Biochemist: The target is a head-tail connector protein from Sphingomonas, or possibly one domain of it: MTELVALSDIKNDLGLDPGATDQDARIKRLIKAARRSVEKRIGYSVVGDEPTIPVDDIDVVRQAICLIVATWFALPEGVSVDGRAGSAELPLGVSWLLDPVAKWAED
The starting binder is an antibody Fv: VH: QVQLQETGGGLVQPGGSMKISCVTSGFKSSDYDMSWVRQSPGKGLEWVAEIENKYDDYTTYYAPSVKGRFTVSRDDSQNMVYLQMNNLRAEDTGIYYCAQQTSHRYAADYWGQGTTVTVSS VL: DIVLTQTPLTLPVSPGQRATISCRASQSLSLFGNSGLNWYQQKPGQPPKLLVHAGRNLASGVPARFSGSGSGTDFTLTIHPVEPEDFATYYCQQALGTVETFGGGTKLEIK

Predicted complex (target, then binder):
Amino acid sequence: MTELVALSDIKNDLGLDPGATDQDARIKRLIKAARRSVEKRIGYSVVGDEPTIPVDDIDVVRQAICLIVATWFALPEGVSVDGRAGSAELPLGVSWLLDPVAKWAED
Amino acid sequence: QVQLQETGGGLVQPGGSMKISCVTSGFKSSDYDMSWVRQSPGKGLEWVAEIENKYDDYTTYYAPSVKGRFTVSRDDSQNMVYLQMNNLRAEDTGIYYCAQQTSHRYAADYWGQGTTVTVSS
Amino acid sequence: DIVLTQTPLTLPVSPGQRATISCRASQSLSLFGNSGLNWYQQKPGQPPKLLVHAGRNLASGVPARFSGSGSGTDFTLTIHPVEPEDFATYYCQQALGTVETFGGGTKLEIK
Repeated sequence: MTELVALSDIKNDLGLDPGATDQDARIKRLIKAARRSVEKRIGYSVVGDEPTIPVDDIDVVRQAICLIVATWFALPEGVSVDGRAGSAELPLGVSWLLDPVAKWAED
Repeated sequence: QVQLQETGGGLVQPGGSMKISCVTSGFKSSDYDMSWVRQSPGKGLEWVAEIENKYDDYTTYYAPSVKGRFTVSRDDSQNMVYLQMNNLRAEDTGIYYCAQQTSHRYAADYWGQGTTVTVSS
Repeated sequence: DIVLTQTPLTLPVSPGQRATISCRASQSLSLFGNSGLNWYQQKPGQPPKLLVHAGRNLASGVPARFSGSGSGTDFTLTIHPVEPEDFATYYCQQALGTVETFGGGTKLEIK
């Protein structure tokens, strides 16, 4: 099944050469980690045969995933997918994007 | 209605092997991550292993205490999750629970009743 | 591994009073303005039951007398008022990393 955010779109956003593949494995892991973290935050699934996210919220979630991946990619190599993926500071805009779409709305 | 039932526990000698199973129903198993959590007498809960859903390529993760000795697997067509346990030790003794993590991997909403594994000479 | 330290180990209370259980993490559990910390209740002979997920969100069917709070590394489960059916063991759990961990548990006992 395909991620909501494509590897090629992330490489373009990061200014990476489309033909250079040396970071592809790292970026794929970051995309997966970001998507799963967002799913935890909003209470909806966005992949699978029957994702539960409302259709109107997909673009906002895609943007949030992109922001998270870009932030994690800029960190020193010591921050890995196997490590503390949620320990890095994230842009304030991530919370702003995700708060309105969360399944259990909190004030 | 989601149901989980563990089977296959019993007595085994140190160094032995055992395979336990979890039968699932009431949900499309290929969409969900599944995990094993154990509890020994007088101790708390200990996460053991996780196997991700089909769309995350069934990736497996293990607690350090069992890595290299235990293998989690699943057969979604039969609604089964398995835990193969090799080189068993006394500290592996406990009740083993199968748990369904929600589609967002943040919590285990559904648990089986557990199956007891006893490692004793 | 993220270590979760629960205090107290045993908490004697009388029905009708307030119970406060603490969970401290060895590193931040922040998750986009929420927390990656869950609380479970376990009664003897039963599997654990989810009470609170993502720091403060009550699971379906959990009474409003339960509440989760805290952020970063310090979390609290509060029960007010304590009812007779609430005497049980309570565990915190984090699932942010690839290795999940539980706290050591807090036994809520009748005083």
Numbering runs sequentially along each chain. Where do they meet?

Structural biologist: The structures and outcomes I describe are a structural model's predictions, plausible but unmeasured. I give binder residues with their chain; all others are the target's. The site centers on a basic helix carrying K32, R35, R36, K40 and R41, flanked by loops around D49, R84–L90 and W104. Heavy-chain D33, E52 and D56 form salt bridges with the helix, while the light chain reaches R41, L90 and W104.

Biochemist: What do heavy-chain D56F in CDR-H2 and R105K in CDR-H3 do?

Structural biologist: They are predicted to impair binding. Heavy-chain D56 pairs with R35 and R36, which phenylalanine cannot do, while heavy-chain R105K keeps a positive charge that sat near R36. The mutant has no reliable placement, so blaming the lost salt bridges is an inference.

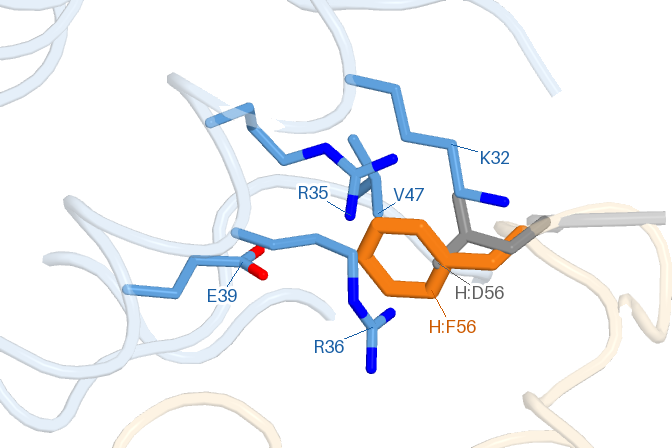
Heavy-chain D56F is laid onto the earlier pose near target K32, R35 and R36, with the old side chain gray, the new one orange and target residues blue. Only one of the repeated predictions is pictured each time, with dashes for its possible hydrogen bonds; some don't hold up in repeat predictions, and the text doesn't count them.

Biochemist: And heavy-chain K28V in CDR-H1 with light-chain N57Y in CDR-L2?

Structural biologist: They are predicted to be tolerated, with little change. The valine gives up a salt bridge to D49 and touches E50 instead, and the tyrosine lies against W104 as the asparagine did. We keep the starting design.

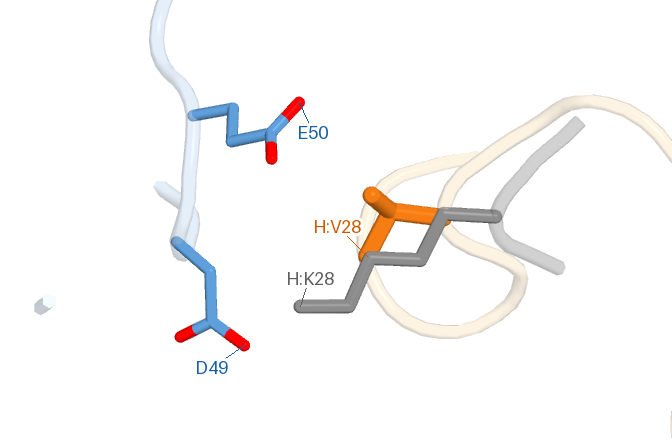
Heavy-chain K28V is shown with target D49 and E50.

Biochemist: What about heavy-chain D33E in CDR-H1 and light-chain N57M?

Structural biologist: Predicted affinity is lower. The original residues bridge to R36 and touch W104, respectively. A longer acid might misplace its charge, but this complex is too uncertain for contacts to explain the result.

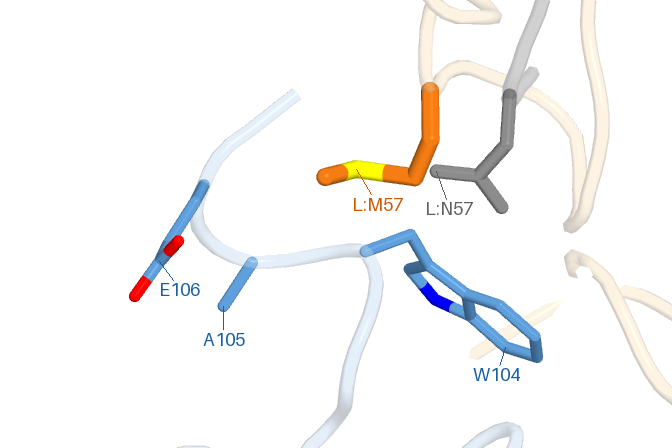
Light-chain N57M appears beside target W104, A105 and E106.

Biochemist: How does heavy-chain S103H in CDR-H3 fare with light-chain S30A and N34V in CDR-L1?

Structural biologist: That mutant ranks about level with the start and is set aside. The histidine adds a backbone hydrogen bond to K103, the alanine loses a faint contact with G86, and the valine still rests against R41.

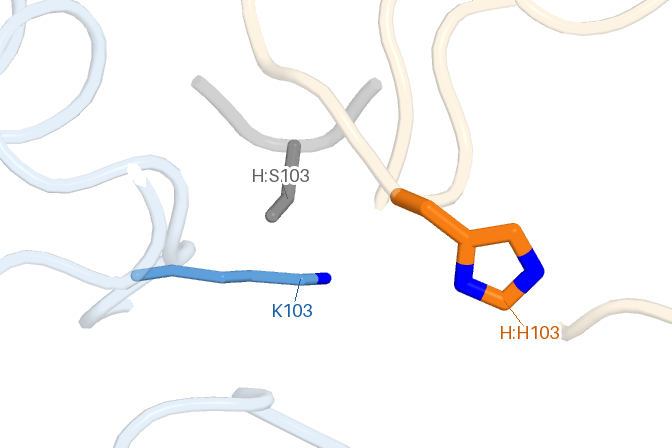
Heavy-chain S103H is shown near target K103, with the old binder laid onto the new pose.

Biochemist: What happens with light-chain F32N, N57R and T98L, one in each CDR?

Structural biologist: They are predicted to boost binding greatly, giving the best design so far. The phenylalanine lay among V38, I68, L90 and V94. The asparagine keeps its backbone hydrogen bond to R41, lies against E89 and L90, and adds a hydrogen bond to L90's backbone, which suggests a polar partner suits this loop. The arginine stays against W104. The threonine only grazed D82, whereas the leucine contacts D82 and R84, with a backbone hydrogen bond to the latter. The credit belongs to the three together.

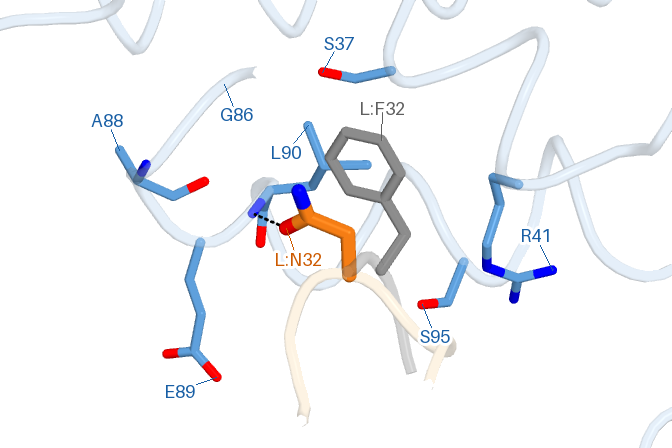
Light-chain F32N is drawn with target R41, E89 and L90.

Biochemist: On that design, what about heavy-chain Y55V in CDR-H2, light-chain G33Y and framework light-chain H53L?

Structural biologist: The combination is predicted to be damaging. The valine still touches M1, V47 and G48 but cannot hydrogen-bond to D49. The new tyrosine finds no lasting contact where glycine brushed R41 and E106, and the leucine leaves W104. The binder also repositions, breaking the heavy-chain K28 salt bridge to D49, so the cause is unclear.

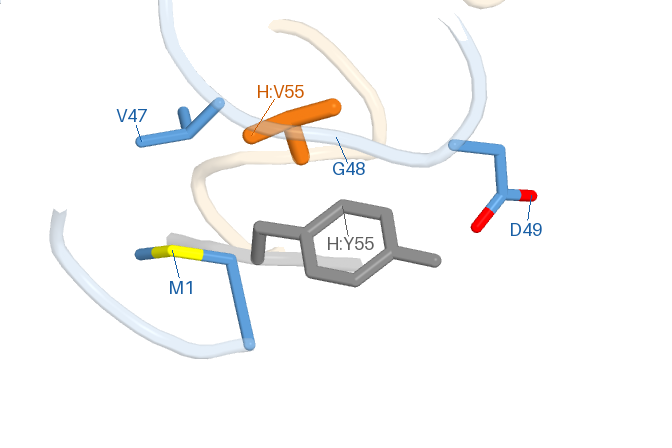
Heavy-chain Y55V is shown with target M1, V47, G48 and D49.

Biochemist: And heavy-chain H104Y and Y106D in CDR-H3, with light-chain E100D in CDR-L3?

Structural biologist: These are predicted to improve binding, and all three carry forward. The larger ring at heavy-chain 104 still covers E39, G43 and Y44 and now reaches S45. Heavy-chain Y106 leaned on K40; the aspartate has no firm contact here, though its charge may suit the basic helix. The shorter light-chain acid keeps the salt bridge to R84.

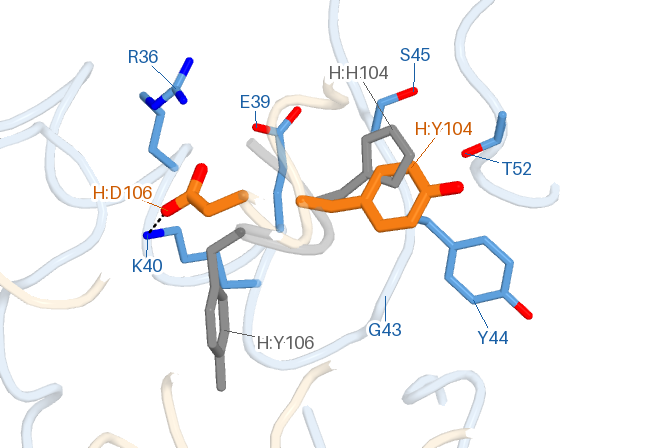
Heavy-chain H104Y and Y106D are drawn with target E39, K40, G43, Y44 and S45.

Biochemist: What do heavy-chain Y55L and light-chain N32M do?

Structural biologist: Predicted affinity is much lower. The leucine keeps M1 and V47 but loses G48 and D49. The methionine lies against R41 and S95, giving up the asparagine's hydrogen bonds, which in the best design so far reach the backbones of both A88 and L90. Those bonds may hold the light chain in place, since the binder settles differently.

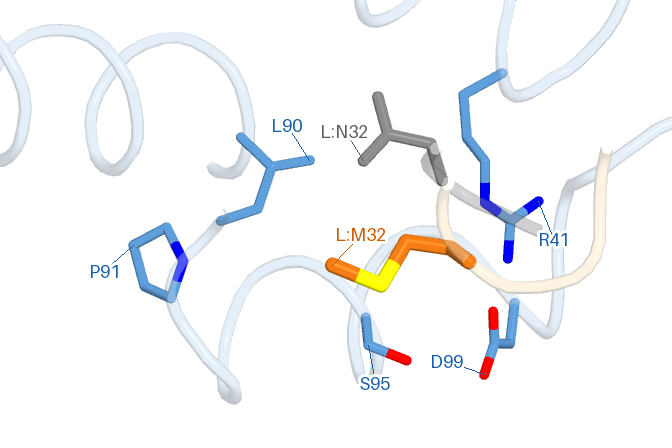
Light-chain N32M is shown near target R41, L90 and S95, with the old binder laid onto the new pose.

Biochemist: How about heavy-chain D31N in CDR-H1 with light-chain N32R?

Structural biologist: This pair is predicted to diminish binding. Heavy-chain D31 hydrogen-bonds to the backbones of D49 and E50 despite their like charge, whereas the neutral amide only skims them. The arginine makes just glancing contact with R41 and L90, probably being too long to reproduce the asparagine's bonds.

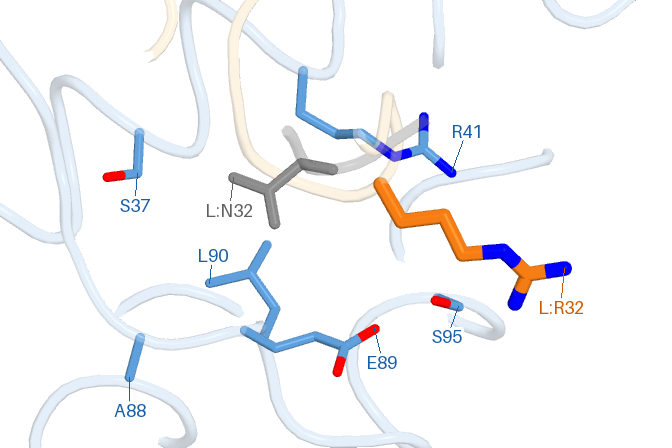
Light-chain N32R appears with target R41, A88, E89 and L90.

Biochemist: And heavy-chain K28R with heavy-chain D56M?

Structural biologist: The mutant ranks lower. The arginine moves its salt bridge from D49 to E50. The methionine still touches K32 and R36 but cannot pair with R35 or R36, which again suggests this position needs a negative charge.

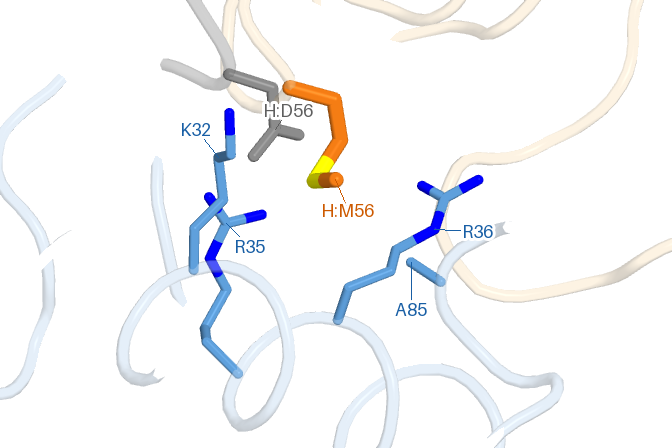
Heavy-chain D56M is drawn with target K32, R35 and R36.

Biochemist: What about heavy-chain S103H, this time with light-chain G36K?

Structural biologist: They are predicted to be advantageous, and this becomes the best design so far. The histidine keeps the serine's hydrogen bond to E39 and adds packing against R36 and E39, unlike its earlier contact with K103. The lysine merely brushes K40 where glycine had no steady contact, but light-chain G33 and R57 gain hydrogen bonds to the backbones of D107 and A105. Either mutation could be responsible.

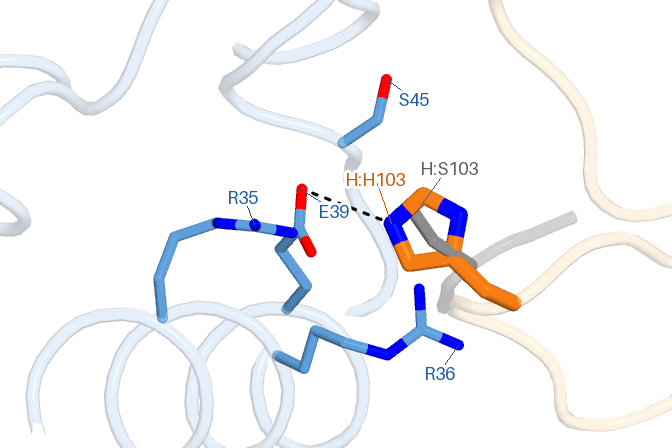
Heavy-chain S103H is shown with target R36 and E39.

Biochemist: What comes of heavy-chain Y55H with light-chain N32K and L96N?

Structural biologist: They are predicted to impair binding severely. The histidine loses V47 and the hydrogen bond to D49. The lysine touches only E89, forfeiting the bonds to A88 and L90, a loss shared by every replacement for that asparagine. Light-chain 96, in CDR-L3, hardly meets S87 in either form.

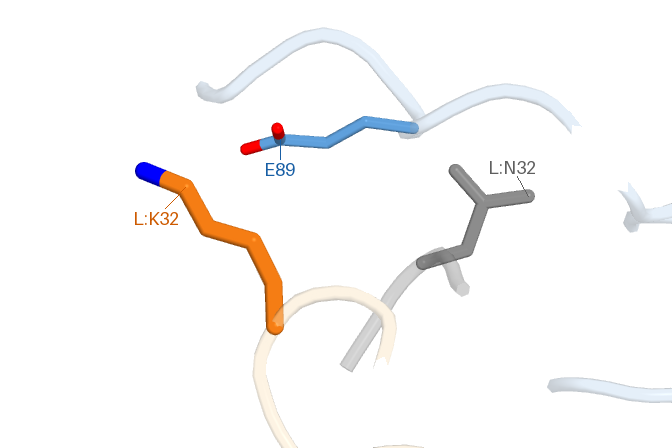
Light-chain N32K is shown beside target E89, with the old binder laid onto the new pose.

Biochemist: And heavy-chain Y55I and Y104F with light-chain L31I?

Structural biologist: Predicted affinity is lower. Heavy-chain I55 keeps M1 and V47, trading G48 and D49 for T2, and heavy-chain D56 loses a backbone hydrogen bond to K32. The phenylalanine still covers E39 and G43–S45, and light-chain I31 still meets S87 and E89. These contacts don't single out a cause.

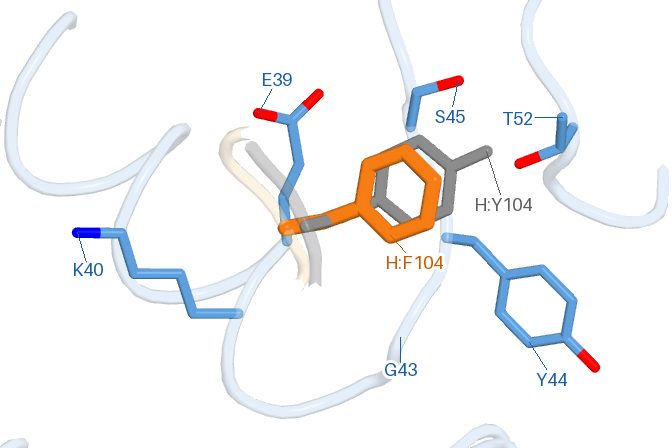
Heavy-chain Y104F appears with target E39, G43, Y44 and S45.

Biochemist: How do heavy-chain D56Y and light-chain D100E fare?

Structural biologist: They are predicted to be damaging. The tyrosine lies along K32, R35 and R36 and hydrogen-bonds to E39 and R36's backbone, yet both salt bridges go. The glutamate retains its pairing with R84, so the likelier explanation is that packing cannot replace charge against the helix.

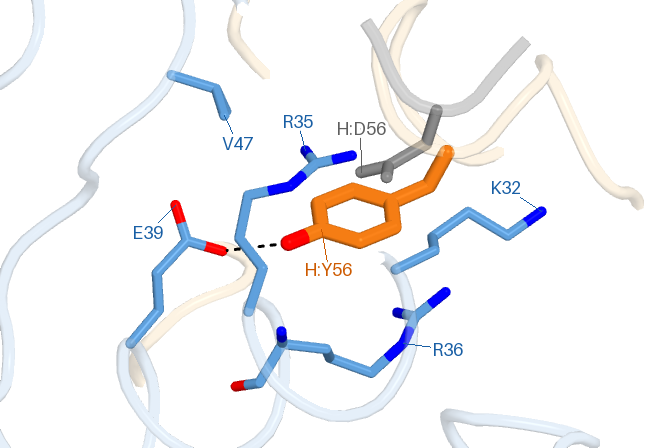
Heavy-chain D56Y is drawn with target K32, R35, R36 and E39.

Biochemist: What about heavy-chain Y55V with light-chain N34L?

Structural biologist: That mutant ranks higher, and we keep both mutations. The leucine rests against R41, whose long aliphatic stem can suit a nonpolar neighbor, where asparagine only grazed K40, R41 and D107. The valine holds M1 and V47 without the hydrogen bond to D49. That bond therefore seems dispensable, and losing it is unlikely to explain the earlier setbacks by itself.

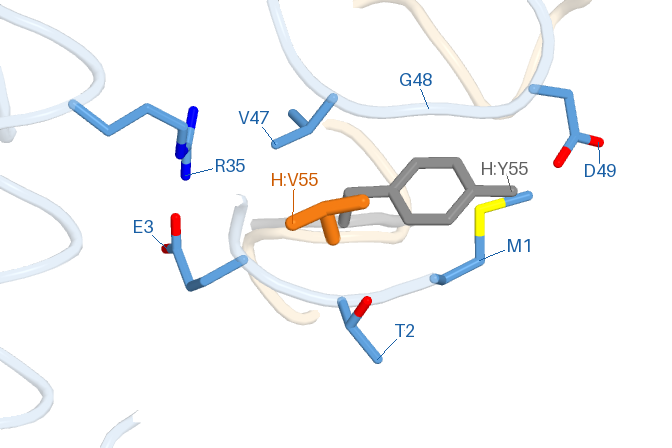
Heavy-chain Y55V is shown with target M1, V47, G48 and D49.

Biochemist: Which design is best overall?

Structural biologist: That last mutant: VH: QVQLQETGGGLVQPGGSMKISCVTSGFKSSDYDMSWVRQSPGKGLEWVAEIENKVDDYTTYYAPSVKGRFTVSRDDSQNMVYLQMNNLRAEDTGIYYCAQQTHYRDAADYWGQGTTVTVSS VL: DIVLTQTPLTLPVSPGQRATISCRASQSLSLNGLSKLNWYQQKPGQPPKLLVHAGRRLASGVPARFSGSGSGTDFTLTIHPVEPEDFATYYCQQALGLVDTFGGGTKLEIK
It carries heavy-chain Y55V, S103H, H104Y and Y106D, and light-chain F32N, N34L, G36K, N57R, T98L and E100D. Its predicted affinity is far higher than the start's, and its interface is modelled with confidence.

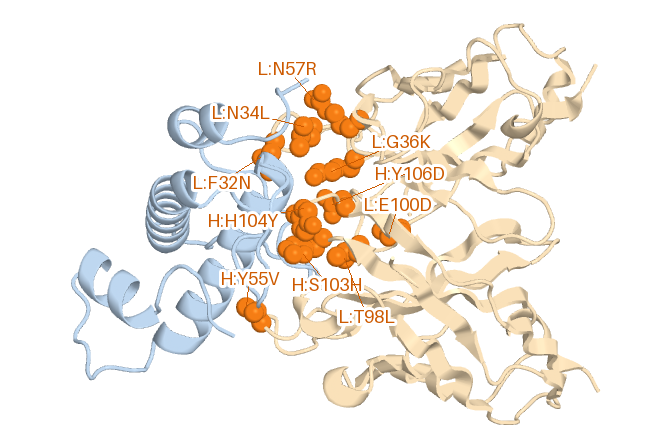
The final complex has the target in pale blue, the binder in pale orange and the changed side chains as orange spheres.

Biochemist: So what does this target want from a binder?

Structural biologist: The predictions favor acids facing its basic residues: heavy-chain D33, E52 and D56 against K32, R35 and R36, heavy-chain D106, now paired with K40, and heavy-chain E50 and light-chain D100 at R84. The acidic patches take bases, with heavy-chain K28 at D49 and light-chain R56 and R57 at D107. Short polar side chains, light-chain N32 and heavy-chain D31, suit the exposed backbone at A88/L90 and D49/E50. Rings at heavy-chain 103 and 104 cover E39 and its neighbors, while aliphatic residues suit heavy-chain 55 at M1 and V47, light-chain 34 at R41 and light-chain 98 at R84.

The predictions argue most consistently against uncharged bulk at heavy-chain 56 and long side chains at light-chain 32. Since every mutant combines mutations, each single-position preference remains an inference.